# Shaping a nanobody against a Robbsia response regulator

The target was a response regulator transcription factor from Robbsia, possibly a single domain of it.

Target sequence: MTCRVIVADDHPFFLSGVEHVCATMPNIDIIGTATSCDELMACLKTQEENSQSPCDVLVTDFSMPGSRQQDGLRLLSTLRRQHPSMRIIVLTM

Starting nanobody (VHH): QVQLQESGGGLVQAGGSLRLSCAASGSVSSFIGFDWDRQAPGKQRELVATISDDDDTYYADSVKGRFTISRDNAKNTVYLQMNSLKPEDTAVYYCNAVQVEENGTLKDYWGQGTQVTVSS

Here is the predicted structure of the unmutated complex.
């Protein structure tokens, strides 16, 4: 069973590294990446057209360009309502 | 385990006010915010208001200017002040707490809901 993953982060080298590592893992499929909140929303919409959810796991940076922390929480709250079966992992520390 | 308990719902005439409370209890490492949702009969659950751990807020357009979300950190309690109530505000209101676990996983916790009924 293949886990469909979208990764959102404003650091292109990080995204390239994640894609490279996941390419060696047959059960993980990076089906999209995004570097902004707007790109993420577009990616999720595109993937949703043929699936019950846009992906199985969203890995996202909490502080992407064009968002404040408040806007980030509002985005996460919205995503949890729109895609309740999608798991979210937040990249922050 | 986190538990959420809503209270303060009831029957009120249009134009009236209610204040909802949501008390959080149990073992928690941290919450990044709280939401109020509502679900009217025959409709999908909708986000009403959000408050972050630094007290930033967001409101749905349908309630903006009438509802105010707030919290008391000492009591781990979130409030929703509802003024100028309308029959279309009739719904079950749910409290939601949002937590990020140590491994980055985002978790939601939900209360059982409290009924708000606004008569004309």
């Amino acid at each position: 069973m293949t886990c469909r993953v979208i990764v959102a982060d404003d650091h292109p080298f990080f995204l390239s590294g994640v894609e490279h590592v996941c390419a060696t893992m047959p059960n993980i499929d990076i089906i999209g990446t995004a570097t902004s909140c707007d790109e993420l929303m577009a990616c999720l919409k595109t993937q949703e057209e043929n699936s019950q959810s846009p992906c199985d796991v969203l890995v996202t940076d909490f502080s992407m360009p064009g968002s404040r922390q408040q806007d980030g929480l509002r985005l996460l709250s919205t995503l949890r309502r729109q895609h309740p079966s999608m798991r979210i992992i937040v990249l922050t520390m | 385990q986190v538990q959420l308990q809503e209270s303060g719902g009831g029957l009120v005439q249009a134009g009236g006010s209610l204040r909802l409370s949501c008390a959080a209890s149990g073992s928690v490492s941290s919450f990044i915010g709280f939401d109020w949702d509502r679900q009217a009969p025959g409709k999908q659950r909708e986000l009403v208001a959000t408050i972050s751990d630094d007290d930033d807020t967001y409101y749905a357009d349908s309630v903006k200017g009438r509802f105010t979300i707030s919290r008391d950190n000492a009591k781990n309690t979130v409030y929703l002040q509802m003024n100028s109530l309308k029959p279309e505000d009739t719904a079950v209101y749910y409290c939601n707490a949002v937590q990020v676990e140590e491994n980055g996983t985002l978790k939601d916790y939900w209360g059982q809901g409290t009924q708000v009924t606004v008569s004309s």

The site combined a helical face, bearing hydrophobic L73 and L76, polar S77 and positively charged R74, R80 and R81, with a strand whose I88 and V90 paired with the backbone of the binder's CDR3 loop. Numbering is sequential along each chain; residues numbered 62 to 93 here are the target's, and all others the binder's.

All structures were modeled, and every verdict on binding is a prediction from scoring them, not a measurement. Each design was made from the parent sequence, the best so far.

## The helix and the strand

The first design introduced S52Y/T105E. In CDR2, S52 had only grazed target L73, as T105 in CDR3 had I88 and I89. Predicted affinity was higher, and both substitutions were kept. Y52 lay against R74, E105 formed a salt bridge with R87, and D56 gained one with R74. Engaging these arginines probably outweighed the contacts lost by I32, D35 and T50.

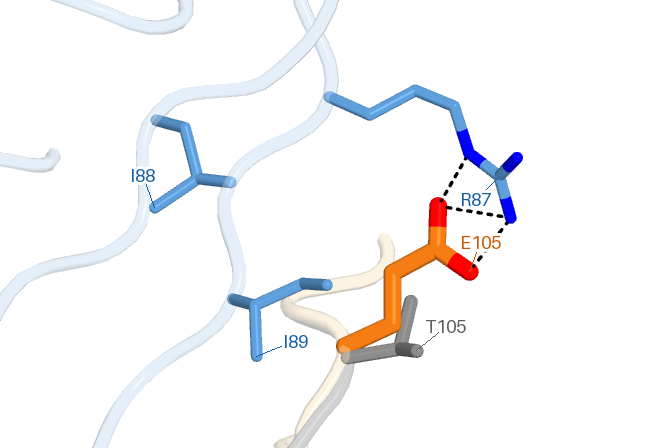
T105E beside target R87, I88 and I89, with the old side chain gray, the new one orange and target residues blue. In every panel, a dashed line is a polar contact in that particular model; the text goes by what most predictions agree on, which may be fewer bonds.

V100Y replaced a CDR3 valine that rested on target V90. The predicted effect was strongly negative. No reliable pose emerged, so crowding by the larger ring is only a possible explanation.

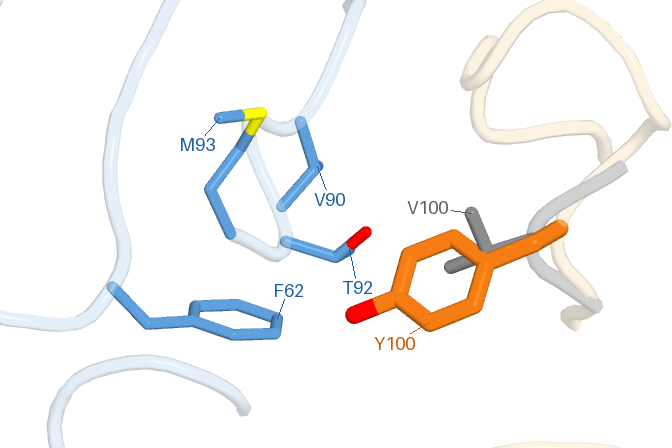
V100Y with target F62, V90, T92 and M93.

G33S/D53A/D54N spanned CDR1 and CDR2. G33 and D53 had lacked steady partners, while D54 hydrogen-bonded to target Q70. The design was superior by the score and became the parent sequence. S33 hydrogen-bonded to S77, A53 and N54 settled against L73, and I32 reached L76. Shedding two charges plausibly helped CDR2 cover a hydrophobic leucine, though no substitution was tested alone.

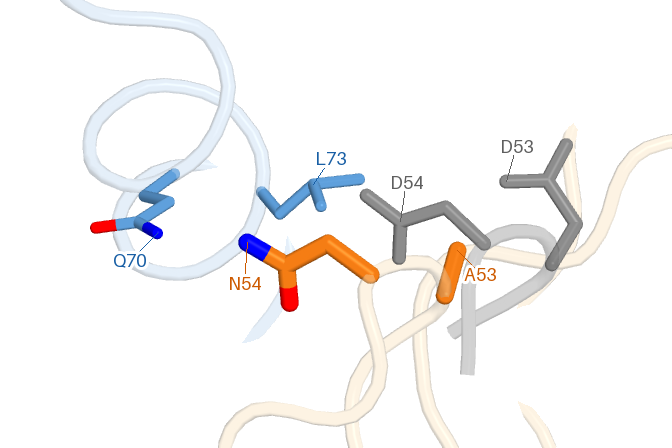
D54N and D53A with target Q70 and L73.

D56L/E105A/D108F replaced three acidic residues: D56 had contacted target Q70 and R74, E105 had met R87 and I89, and D108 had leaned on R80. Predicted affinity was far lower. The binder could not be placed with confidence, perhaps because it had lost too much charge complementarity.

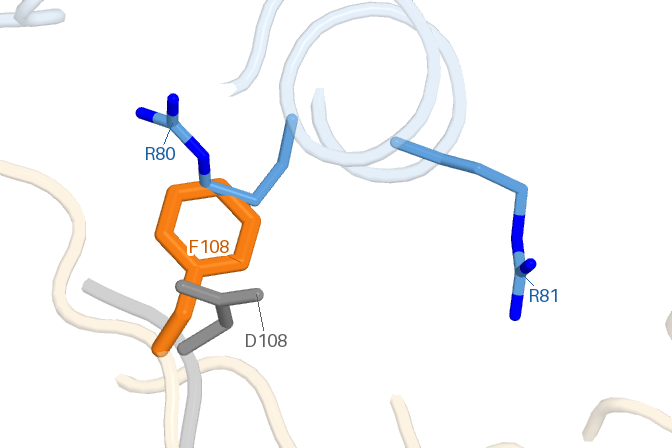
D108F, laid onto the earlier design's pose, with target R80 and R81.

## CDR1 and CDR2 along the helix

Before I32T/D35E/Y52F, I32 touched target L73 and L76, D35 paired with R81, and Y52 covered L73, R74 and S77. The combination was predicted to be harmful. E35 added bonds to S77 and R80, but T32 traded L76 for F62, and F52 left S77. S33, A53 and N54 also lost their helix contacts, which may have outweighed the additions.

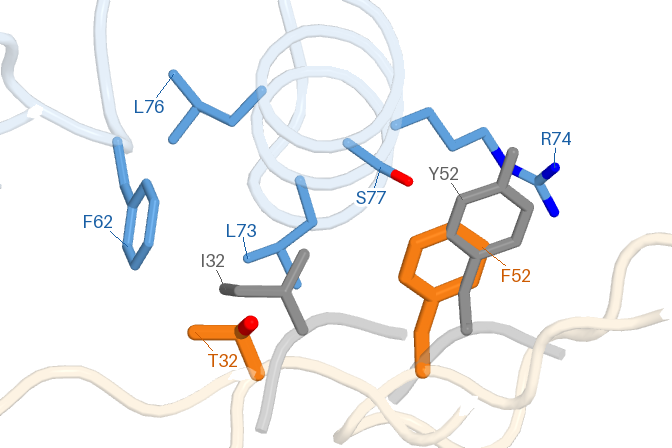
Y52F and I32T with target F62, L73, R74, L76 and S77.

I32L alone moved the branch point of the side chain touching target L73 and L76. It was inferior by the score. L32 exchanged L76 for F62, while S33 lost its bond to S77 and A53 left L73. Side-chain shape here apparently helped position the neighbors.

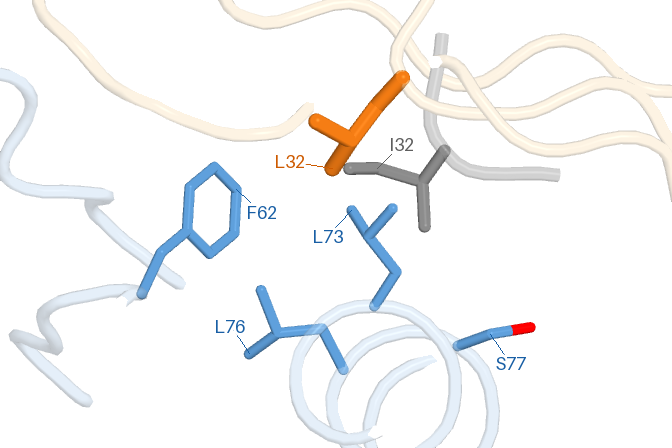
I32L with target F62, L73, L76 and S77.

S33D/D56E/V100I altered S33, bonded to target S77; D56, engaging Q70 and R74; and V100, against V90. Predicted affinity fell. The new residues kept all those partners except Q70, but I32 left L76, and A53 and N54 left L73. Larger side chains may have loosened the fit along the helix.

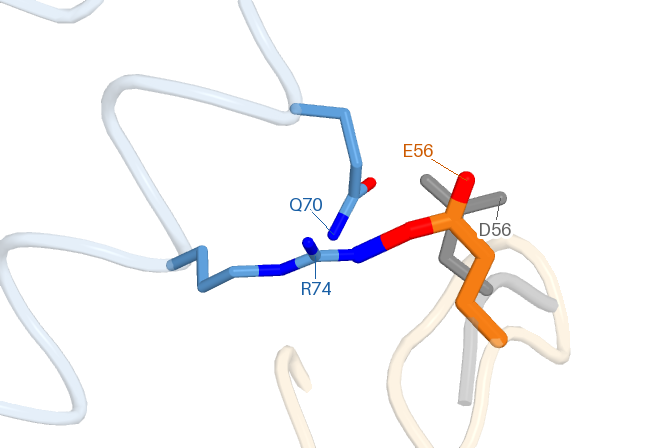
D56E with target Q70 and R74.

D55G/D56S removed two CDR2 charges. D55 had no consistent partner, whereas D56 contacted target Q70 and R74. The pair was predicted to be harmless but brought no clear gain, so the parent sequence stayed. G55 made no steady contact and S56 merely brushed Q70, suggesting that the R74 salt bridge was dispensable here.

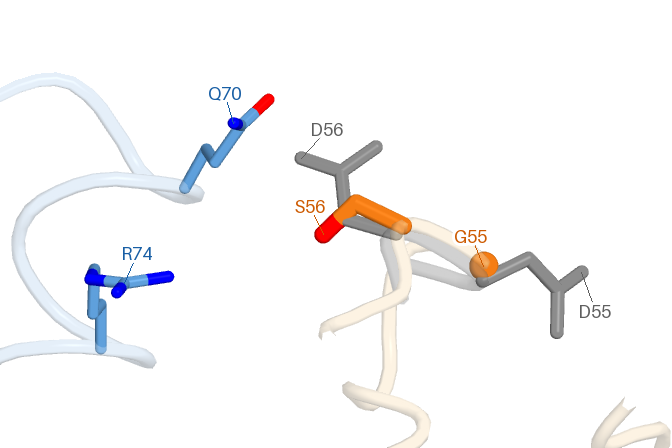
D56S and D55G with target Q70 and R74.

I32M put a flexible, unbranched chain where isoleucine touched target L73 and L76. It was predicted to destabilize the complex. M32 met F62, L76 and S77, while S33, A53 and V100 lost contacts. As with leucine, hydrophobicity alone seemed insufficient.

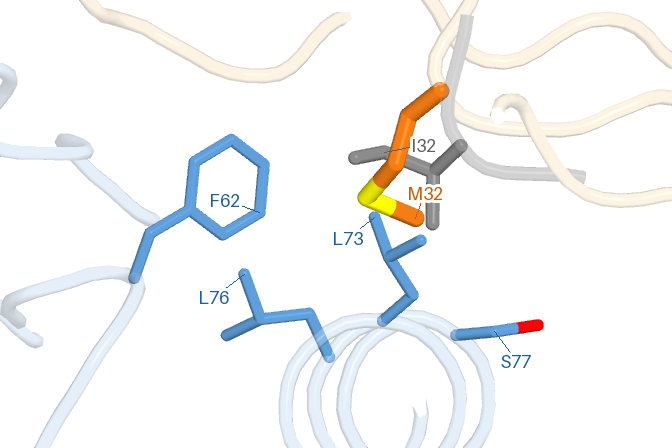
I32M with target F62, L73, L76 and S77.

## CDR3 at the strand edge

G104R added a side chain where glycine made a backbone-to-backbone hydrogen bond with target V90. It was predicted to stabilize the complex and was carried forward. R104 kept that bond and added others to the backbone of V90 and T92, while the L106 backbone bonded to R80. Arginine's long reach and hydrogen-bond donors probably reinforced the strand pairing.

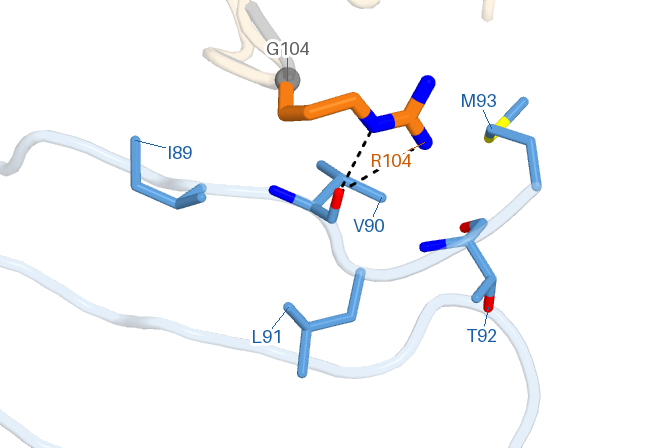
G104R with target I89, V90, L91, T92 and M93.

V98I/L106T changed V98, which touched target R80, and L106, nestled among L76, R80, I88 and V90. The predicted effect was negative. I98 added S77, but T106 lost L76, V90 and the backbone bond to R80. Threonine was probably too short and polar for this hydrophobic patch.

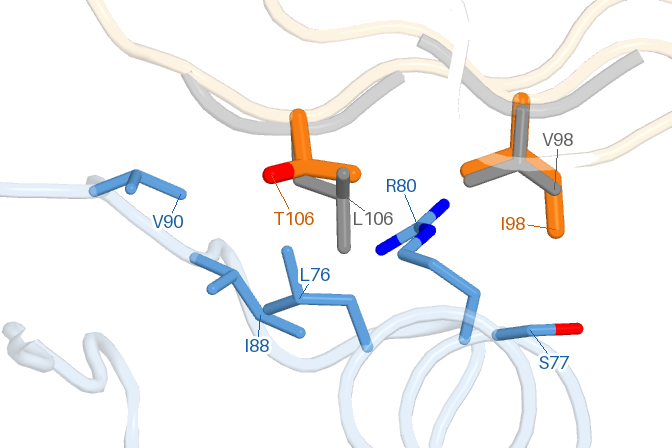
L106T and V98I with target L76, S77, R80, I88 and V90.

## Across the three loops

In I32L/A53S/R104G, the outgoing I32 had touched target L73, L76 and M93, A53 had rested on L73, and R104 had bonded to V90 and T92. The design was far inferior by the score. L32 swapped M93 for F62, S53 scarcely reached L73, and G104 kept only the backbone pairing. Leucine at 32 and glycine at 104 had each been disfavored alone, and their costs likely accumulated.

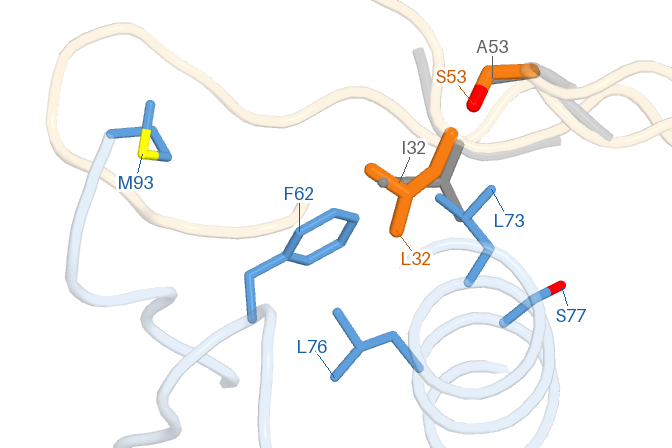
I32L and A53S with target F62, L73, L76, S77 and M93.

D35N/V98W/R104Y replaced the D35 that paired with target R81, the V98 beside R80, and the R104 bonded to V90 and T92. Predicted affinity dropped sharply. W98 spread over L76, S77 and R80, but N35 lost the salt bridge, Y104 retained only backbone pairing, and A53 and N54 left L73. Lost polar bonds and added bulk could both have contributed.

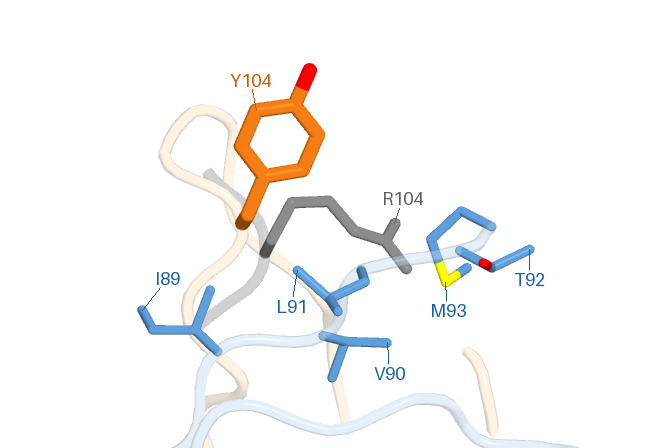
R104Y with target I89, V90, L91, T92 and M93.

Y52W/E105F enlarged the ring covering target L73, R74 and S77 and replaced the glutamate contacting R87 and I89. The pair was predicted to be very harmful. W52 hydrogen-bonded to S77 while S33 ceased to, and F105 touched R87 and I89 without a salt bridge. Aromatic packing apparently could not replace the lost polar interactions.

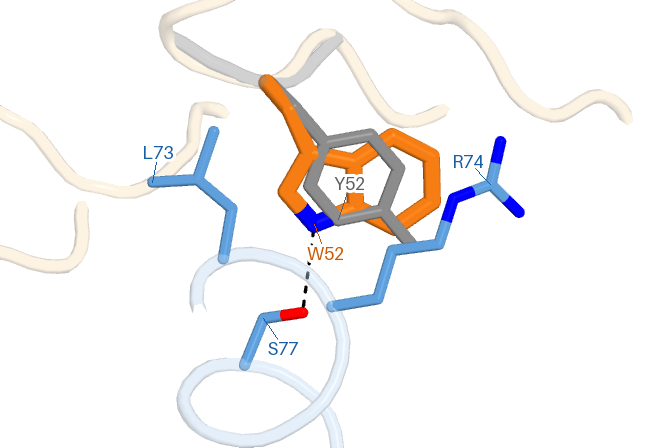
Y52W with target L73, R74 and S77.

D56G/R104G removed the side chain paired with target R74 and the one bonded to V90 and T92. Predicted affinity was lower. G56 had no steady partner, and G104 held only its backbone bond. Since D56 had earlier been replaced without apparent cost, losing arginine was the likelier cause.

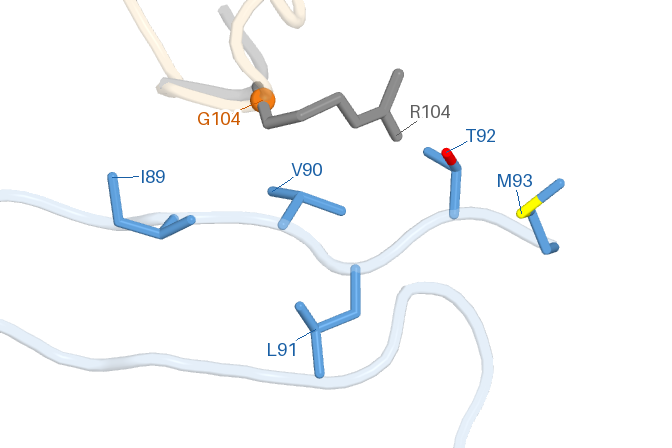
R104G with target I89, V90, L91, T92 and M93.

S33T added a methyl group to the serine hydrogen-bonded to target S77. It was predicted to destabilize the complex greatly. Despite keeping a hydroxyl, T33 lost the bond and only skimmed S77 and R80, while E105 and L106 each lost a contact. There may have been too little room for a branched side chain.

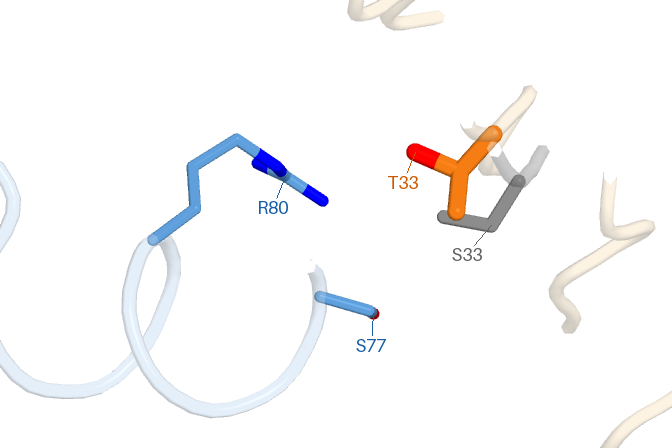
S33T with target S77 and R80.

Before S30V/E105N/L106M, S30 brushed target M93, E105 engaged R87 and I89, and L106 bridged helix and strand. The predicted effect was large and negative. V30 had no steady partner, N105 lost the salt bridge, and M106 kept leucine's packing partners but not its backbone bond to R80. Losing the charge at 105 was a plausible cause, though never isolated.

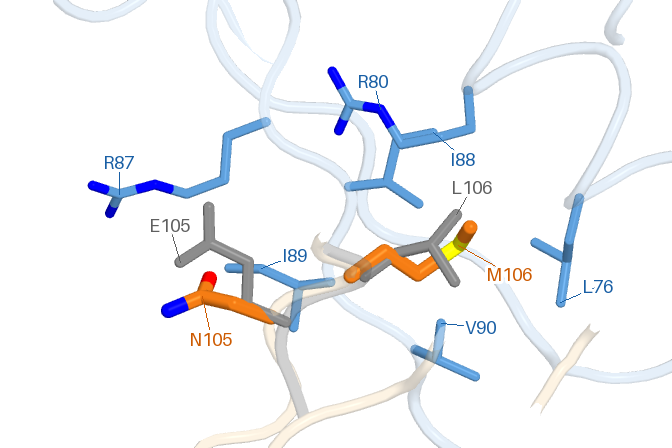
L106M and E105N with target L76, R80, R87, I88, I89 and V90.

S33L/Y52I/V100I changed the serine bonded to target S77, the tyrosine across L73, R74 and S77, and the valine against V90 and M93. Predicted affinity was much lower. L33 touched S77 without a hydrogen bond, I52 met Q70 and L73, and I100 lost M93. Despite new contacts elsewhere, I32, A53 and N54 lost helix packing, suggesting that the loops were seated differently.

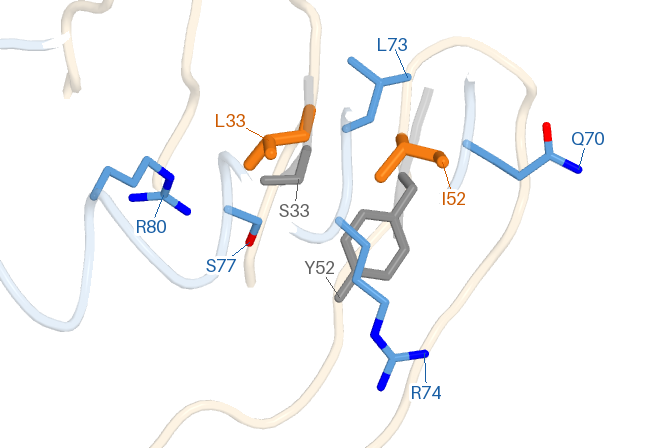
Y52I and S33L with target Q70, L73, R74, S77 and R80.

## The whole interface

The best design carried G33S/S52Y/D53A/D54N/G104R/T105E. It was far superior to the start by the score, and its interface was modeled with confidence.

Final sequence: QVQLQESGGGLVQAGGSLRLSCAASGSVSSFISFDWDRQAPGKQRELVATIYANDDTYYADSVKGRFTISRDNAKNTVYLQMNSLKPEDTAVYYCNAVQVEENRELKDYWGQGTQVTVSS

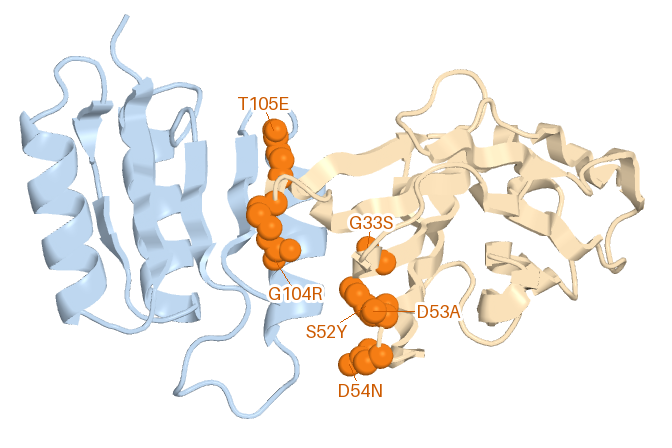
The final complex, with the target pale blue, the binder pale orange and side chains that differ from the start as orange spheres.

On the target's helix, the predictions favor a close fit: isoleucine at binder position 32 against L73 and L76, a small serine at 33 bonding to S77, tyrosine at 52 across the helix, and uncharged A53 and N54 over L73. Acidic D35 and framework D37 complement target R81.

Along the strand, they favor CDR3 backbone pairing supported by arginine at 104, glutamate at 105 facing target R87, compact valine at 100, and leucine at 106 spanning helix and strand. The evidence is clearest at 32, 33, 100 and 104, where substitutions were tested alone.

The predictions argue against reshaping I32, enlarging S33, placing tyrosine at 100, or stripping several acidic contacts at once, although 55 and 56 appear tolerant. They also caution against chasing one salt bridge: binder D108 paired with target R80 in many inferior designs, yet only rested against it in the best.